A protein surface built mostly from β-strands poses a double chemical problem: a binder must cover exposed nonpolar side chains while replacing the water around any polar groups it buries. The site here, on a head-tail adaptor protein from Xanthobacter, was of this kind, and the binder was a nanobody. All structures and outcomes were computed rather than measured, with each outcome reflecting how a predictive model rated the variant's interface.

Target sequence: MSAIAALRQRLTHQTCVDLADGAGGTSHAFLSVEQMWGAVETVATEFGVSEERPRAAHGVRITVRAPHTIAPGDRLLLGARVFQVEAVTDADGRGRFSRCHCREEQP

Starting nanobody: EVQLLESGGGEVQPGGSLRLSCAASGFTVGDYYMSWYRQAPGKQREWVSIINSASSINYAESVKGRFTISRDNAKNTLYLQMSSLRAEDTAVYYCARFSTEGIGTDYDEDIDYWGQGTLVTVKP

Computed backbone of the complex, before any changes:
Amino acid sequence: MSAIAALRQRLTHQTCVDLADGAGGTSHAFLSVEQMWGAVETVATEFGVSEERPRAAHGVRITVRAPHTIAPGDRLLLGARVFQVEAVTDADGRGRFSRCHCREEQP
Amino acid sequence: EVQLLESGGGEVQPGGSLRLSCAASGFTVGDYYMSWYRQAPGKQREWVSIINSASSINYAESVKGRFTISRDNAKNTLYLQMSSLRAEDTAVYYCARFSTEGIGTDYDEDIDYWGQGTLVTVKP
Repeated sequence: MSAIAALRQRLTHQTCVDLADGAGGTSHAFLSVEQMWGAVETVATEFGVSEERPRAAHGVRITVRAPHTIAPGDRLLLGARVFQVEAVTDADGRGRFSRCHCREEQP
Repeated sequence: EVQLLESGGGEVQPGGSLRLSCAASGFTVGDYYMSWYRQAPGKQREWVSIINSASSINYAESVKGRFTISRDNAKNTLYLQMSSLRAEDTAVYYCARFSTEGIGTDYDEDIDYWGQGTLVTVKP
């Protein structure tokens, strides 16, 4: 159980929107829609994936209090740290906390 | 000197309309990603709408179908036409410029200039 007392890190939620870039492609803009308190945990990276390891990314779980509008494809920021949200699940089985399954992008 | 000056706020009944303007100086609005943000009492500043240099437009879900962003490059002015206003739309509305000149930006930490804001009050 991720304890509520561990929600001490100030996160910014950025929603992902698509914009045409004028060159025939689409860019994604990440725009801040709220800030919240959360807990960031590094997940062990023994995924056993195809040996093609992302050099600048690793697994992170972020717990936040519901309600929120965080969705897959969005970002969470902690200062300069950037977390790409891949999934959002119920952390406590009762809908009071969500667990965001993220990958951290390294500089 | 870059400046952004918002106007057009005021009191309106639910279901009413307002048009906000953001007069820009010191740069050409058509060269930049421009956006509207708002901050309701007791809440964090939140994104409302964006228009980029290629005239690609997007809106926050809470305002889609009710708000329209546009610009007039000859007047160097950004607009937000608001209709079907609700009590939840009560906020100070800010015009913002992104620092990347016509290149897609990934987050609002790239905003380098904010206006001072204009208050919109939707009576309950």

Numbering runs sequentially along each chain rather than by an antibody scheme. Every swap was made in the nanobody, with the starting design as the first lead.

## Trial 1

In N58M+Y107W+E109Q, Asn58 of CDR2 had rested on target Val17 and hydrogen-bonded to the backbone of target Asp18. In CDR3, Tyr107 had grazed target Phe30, and Glu109 had no lasting contact. The modelled interface deteriorated. No reliable pose emerged; methionine cannot reproduce the asparagine hydrogen bond, but any of the swaps could have contributed.

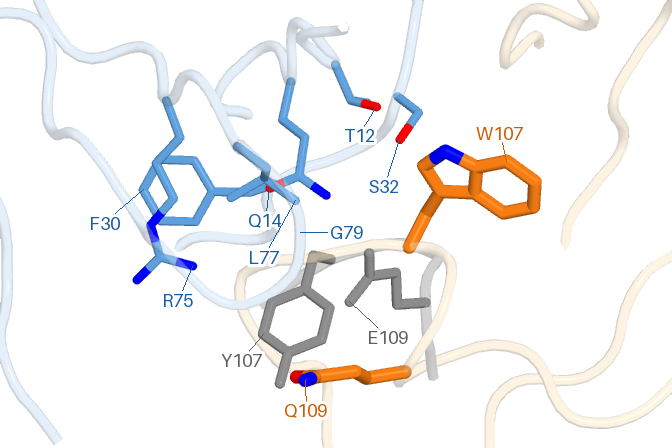
Y107W+E109Q near target Gln14, Phe30 and Arg75, with old side chains gray, new ones orange and target residues blue. Dashes in these pictures mark polar contacts in a single prediction; some don't hold up in repeat predictions, and the text doesn't count them.

## Trial 2

Y107G removed the ring that had brushed target Phe30. The modelled interface improved greatly, and this variant became the current lead. Gly107 only skimmed target Ala29, Phe30 and Leu31, so the gain probably came from shedding bulk or freeing the loop.

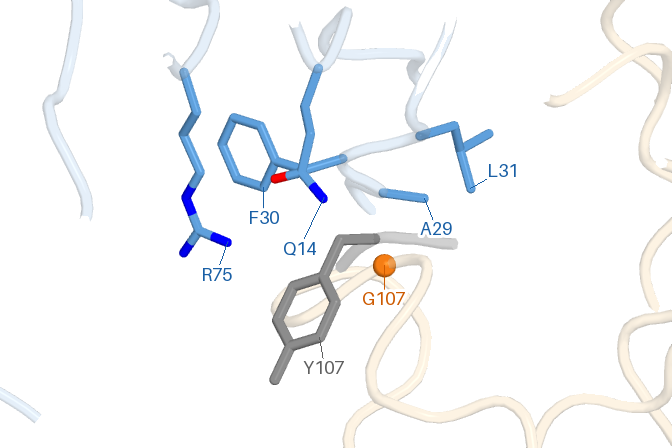
Y107G beside target Ala29, Phe30 and Leu31.

## Trial 3

N58L replaced the asparagine that lay on target Val17 and bonded to the Asp18 backbone. A large deterioration of the modelled interface followed. The binder could not be placed reliably. Leucine is similar in size but nonpolar, suggesting that the hydrogen bond mattered.

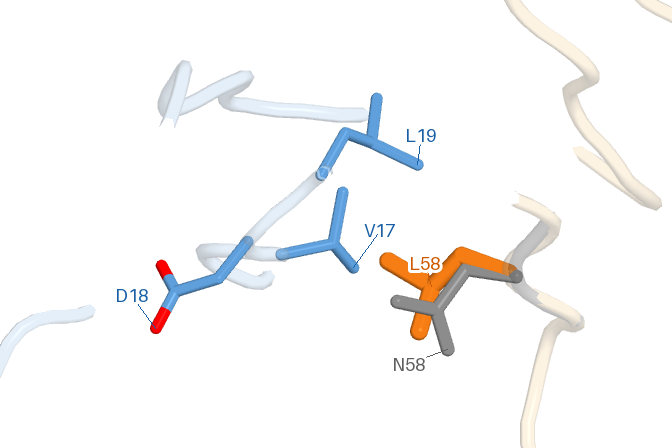
N58L beside target Val17, Asp18 and Leu19.

## Trial 4

N52W+S56R+G104E changed two CDR2 residues that hydrogen-bonded to the backbone of target Ala20. Binder Ser56 also lay against target Leu19 and Ala20, while Gly104 of CDR3 grazed target His28 and Ala29. The modelled interface deteriorated sharply, leaving no dependable pose. Larger side chains plausibly disrupted the close approach to the target backbone.

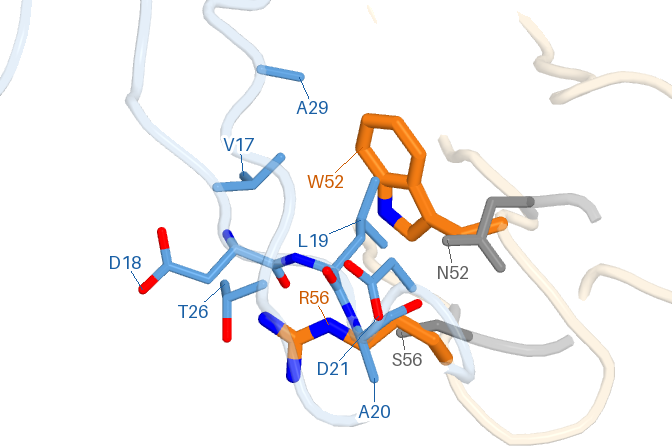
N52W+S56R near target Leu19, Ala20 and Asp21.

## Trial 5

N52Y+S56F+D108W put aromatic rings in place of both partners of target Ala20 and of Asp108 in CDR3. That aspartate had contacted target Leu31 and bonded to both the backbone and side chain of target Ser32. The modelled interface became much poorer. New contacts were uncertain, but losing several hydrogen bonds together was a likely cause.

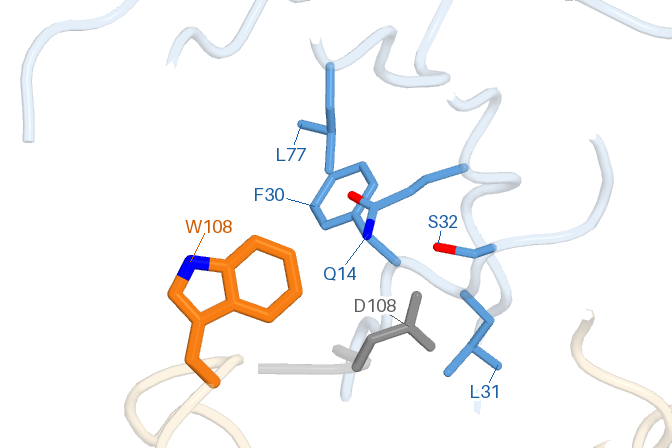
D108W near target Gln14, Leu31 and Ser32.

## Trial 6

I50V shortened a CDR2 side chain resting on target Leu19. The modelled interface deteriorated markedly. Although no trustworthy pose was obtained, the cost of losing a single carbon suggested that this hydrophobic contact needed isoleucine's full reach.

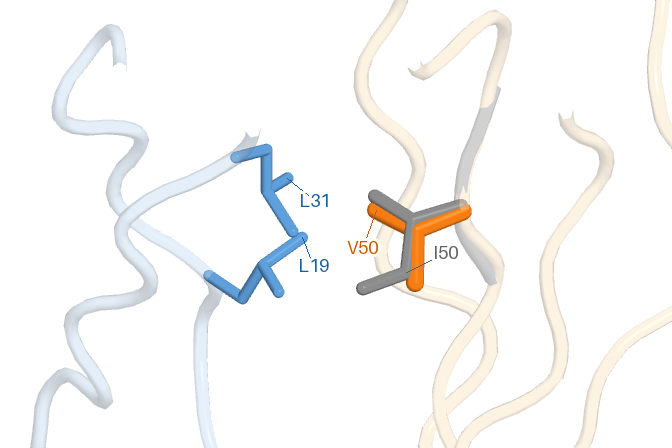
I50V beside target Leu19 and Leu31.

## Trial 7

D108E lengthened the acidic residue that met target Leu31 and hydrogen-bonded to Ser32. The modelled interface suffered heavily, and the pose became uncertain. Since the charge was unchanged, the position of the carboxylate was probably what counted.

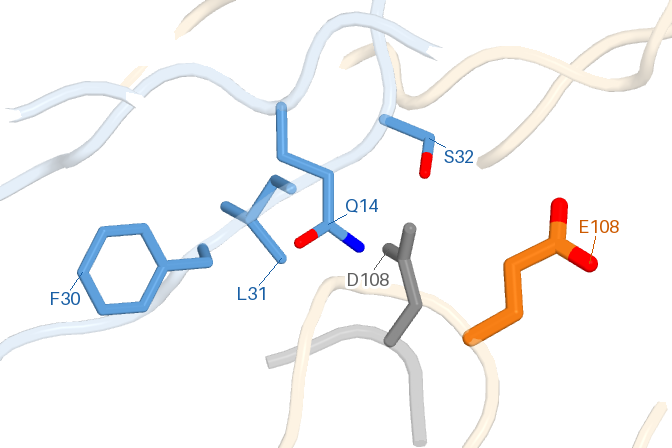
D108E near target Gln14, Phe30, Leu31 and Ser32.

## Trial 8

S56G deleted the side chain that touched target Leu19 and bonded to the Ala20 backbone. The result was a steep deterioration of the modelled interface, with no settled placement. Loss of the hydroxyl, added flexibility in CDR2, or both could account for it.

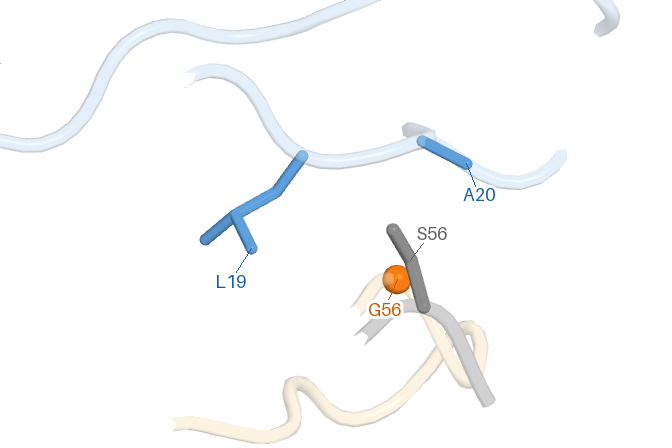
S56G beside target Leu19 and Ala20.

## Trial 9

Y33N+N52W+A54H spanned CDR1 and CDR2. Binder Tyr33 had lain on target Leu19 and bonded to target Ser27, Asn52 had bonded to target Ala20, and Ala54 had contacted target Asp21. The modelled interface deteriorated severely. Crowding around CDR2 was possible, but there was no reliable pose and the swaps' effects could not be separated.

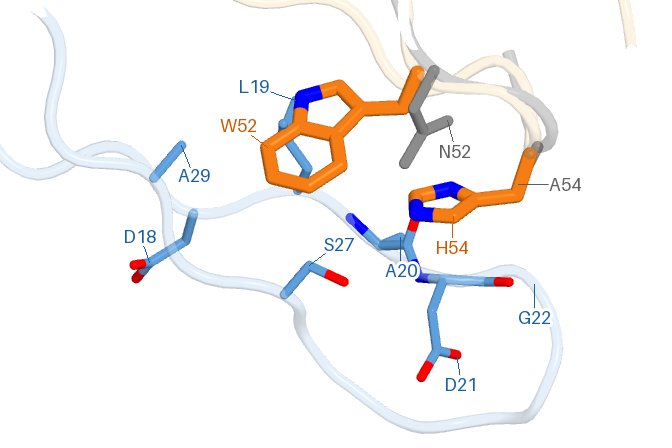
N52W+A54H near target Leu19, Ala20, Asp21 and Gly22.

## Trial 10

A54K+S56V+T105R altered the alanine against target Asp21, the serine bonded to target Ala20, and a CDR3 threonine that grazed target His28, Phe30 and Arg75. The modelled interface deteriorated. Binder Lys54 and Val56 only brushed target Asp21 and Ala20, respectively, while Arg105 kept the threonine's faint contacts. The missing serine hydrogen bond may have contributed, and lysine gained no evident salt bridge.

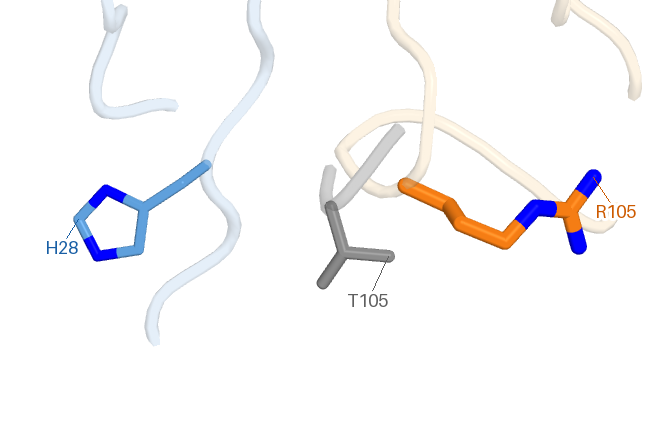
T105R beside target His28.

## Trial 11

G107A added a methyl group where glycine had skimmed target Ala29, Phe30 and Leu31. The modelled interface was poorer than the current lead's. Yet Ala107 formed a backbone-to-backbone hydrogen bond with target Phe30 and lay against Leu31, so the contacts did not explain the result.

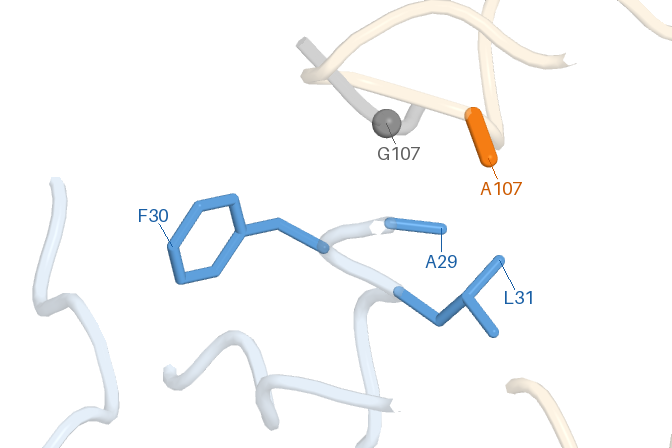
G107A beside target Ala29, Phe30 and Leu31.

## Trial 12

I57L moved the branch point of a CDR2 side chain in marginal contact with target Leu19. The modelled interface deteriorated greatly, and no credible pose remained. So faint a contact explained little; isoleucine may instead have helped position binder Ser56 and Asn58.

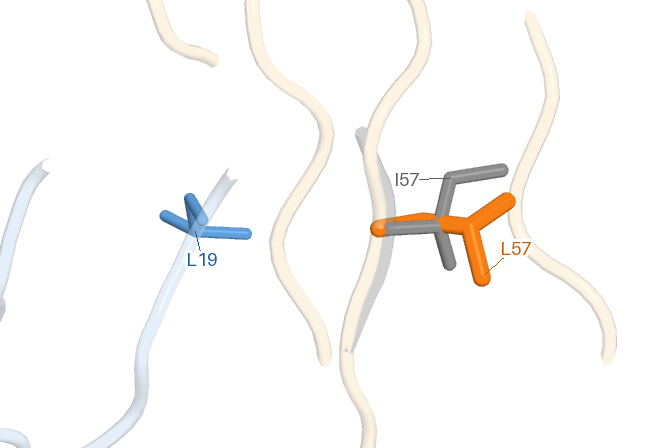
I57L near target Leu19.

## Trial 13

I103G removed a CDR3 side chain that had no persistent target contact. The modelled interface improved, and the swap joined Y107G in the current lead. Gly103 made no lasting contact either, pointing to an indirect effect, perhaps on how the loop could bend.

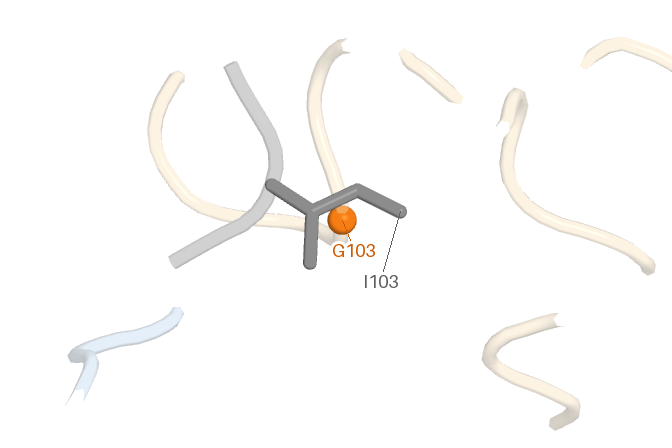
I103G, with no target residue close enough to be drawn.

## Trial 14

G103A+D106E+G107L enlarged three CDR3 residues. Gly103 had no steady partner, Asp106 had brushed target Arg75, and Gly107 had grazed target Phe30. The modelled interface declined sharply. The pose was unresolved, though the swaps together may have changed the loop's preferred shape.

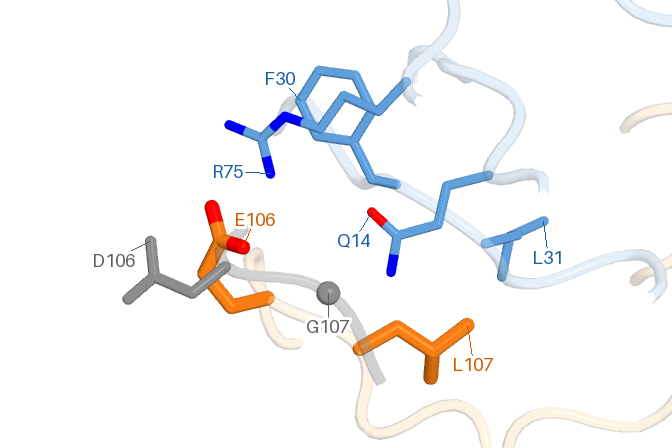
D106E+G107L near target Phe30, Leu31 and Arg75.

## Trial 15

G107V alone replaced the glycine lightly touching target Phe30. Deterioration of the modelled interface was large, and contacts could not be assigned. In this version of the loop, a branched and wholly nonpolar side chain was apparently hard to accommodate.

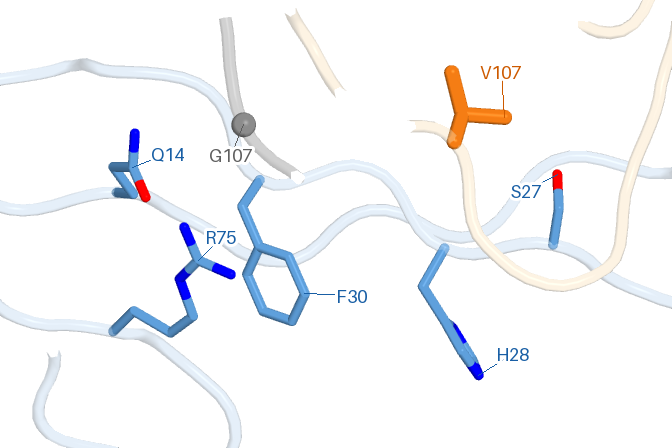
G107V near target Gln14, His28, Phe30 and Arg75.

## Trial 16

N52W, now by itself, replaced the amide bonded to the backbone of target Ala20. The modelled interface deteriorated strongly, with no reliable pose. Tryptophan probably both sacrificed that bond and crowded the site, consistent with the earlier combinations carrying an aromatic residue here.

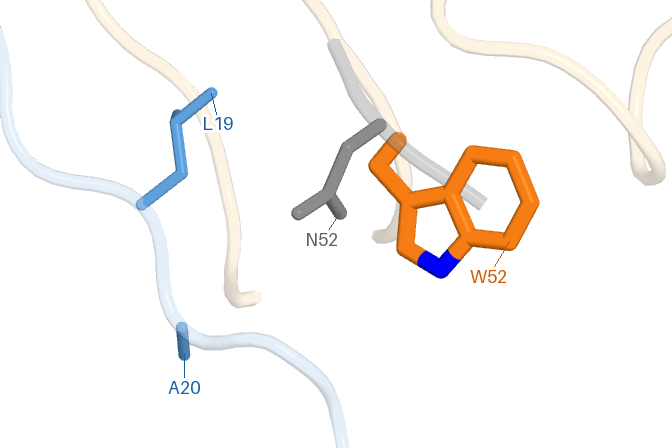
N52W beside target Leu19 and Ala20.

## Trial 17

Y33V+D106V+G107T replaced the tyrosine that met target Leu19 and Ser27, the aspartate grazing target Arg75, and the glycine grazing target Phe30. The modelled interface improved, making this variant the current lead.

Binder Val33 had no lasting contact, but Val106 formed backbone-to-backbone hydrogen bonds with target His28 and Phe30 and rested on Ala29. Binder Thr107 and Thr105 settled against target Phe30, and binder Ala54 against target Asp21. Valine and threonine favor extended backbones, which may have helped CDR3 pair with the target strand. Threonine's hydroxyl or the accompanying swaps could explain the contrast with G107V; no single swap could be credited.

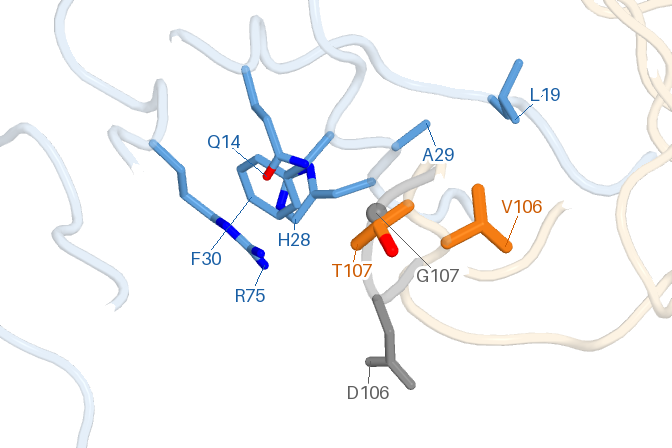
D106V+G107T near target His28, Ala29, Phe30 and Arg75.

## The best design

The variant from trial 17 ranked highest, differing from the start by Y33V+I103G+D106V+Y107T. Its modelled interface was far better than the starting one and was predicted with confidence.

Final sequence: EVQLLESGGGEVQPGGSLRLSCAASGFTVGDYVMSWYRQAPGKQREWVSIINSASSINYAESVKGRFTISRDNAKNTLYLQMSSLRAEDTAVYYCARFSTEGGGTVTDEDIDYWGQGTLVTVKP

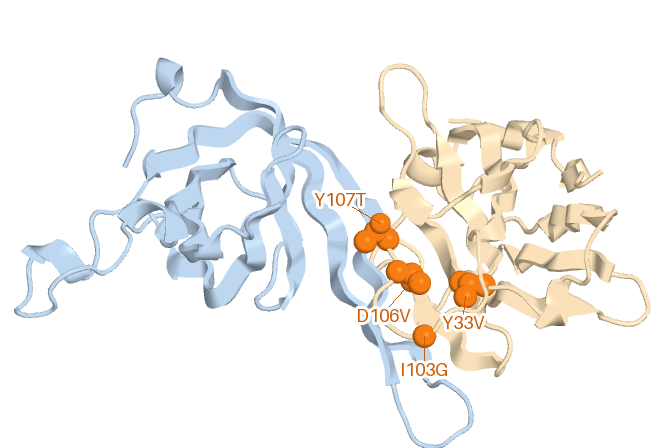
The whole final complex, with the target pale blue, the binder pale orange and side chains that differ from the start as orange spheres.

## What the predictions favored

The predictions favored a binder that hydrogen-bonded to the target's backbone while covering neighboring nonpolar side chains. In CDR2, this meant short polar residues: Asn52 and Ser56 for target Ala20, and Asn58 for target Asp18. Isoleucine was preferred at binder position 50, over target Leu19 and Leu31, and at position 57. Framework Trp47 covered target Thr15, Val17, Leu31 and Val33, with further contacts from binder Gln44, Glu46 and Phe98, although none of these was varied.

In CDR3, the favored arrangement combined Gly103, a Thr105–Val106–Thr107 stretch running along target His28 to Phe30, and Asp108 bonded to target Gln14 and Ser32. Binder position 107 seemed to depend on context: glycine outperformed tyrosine, alanine and valine beside Asp106, whereas threonine was tested only with Val33 and Val106. In that combination, binder Tyr33 was dispensable.

The predictions argued against bulky or nonpolar replacements for the CDR2 hydrogen-bonding residues, against removing the Ser56 side chain, and against assuming that conservative swaps such as I50V, I57L and D108E would be harmless.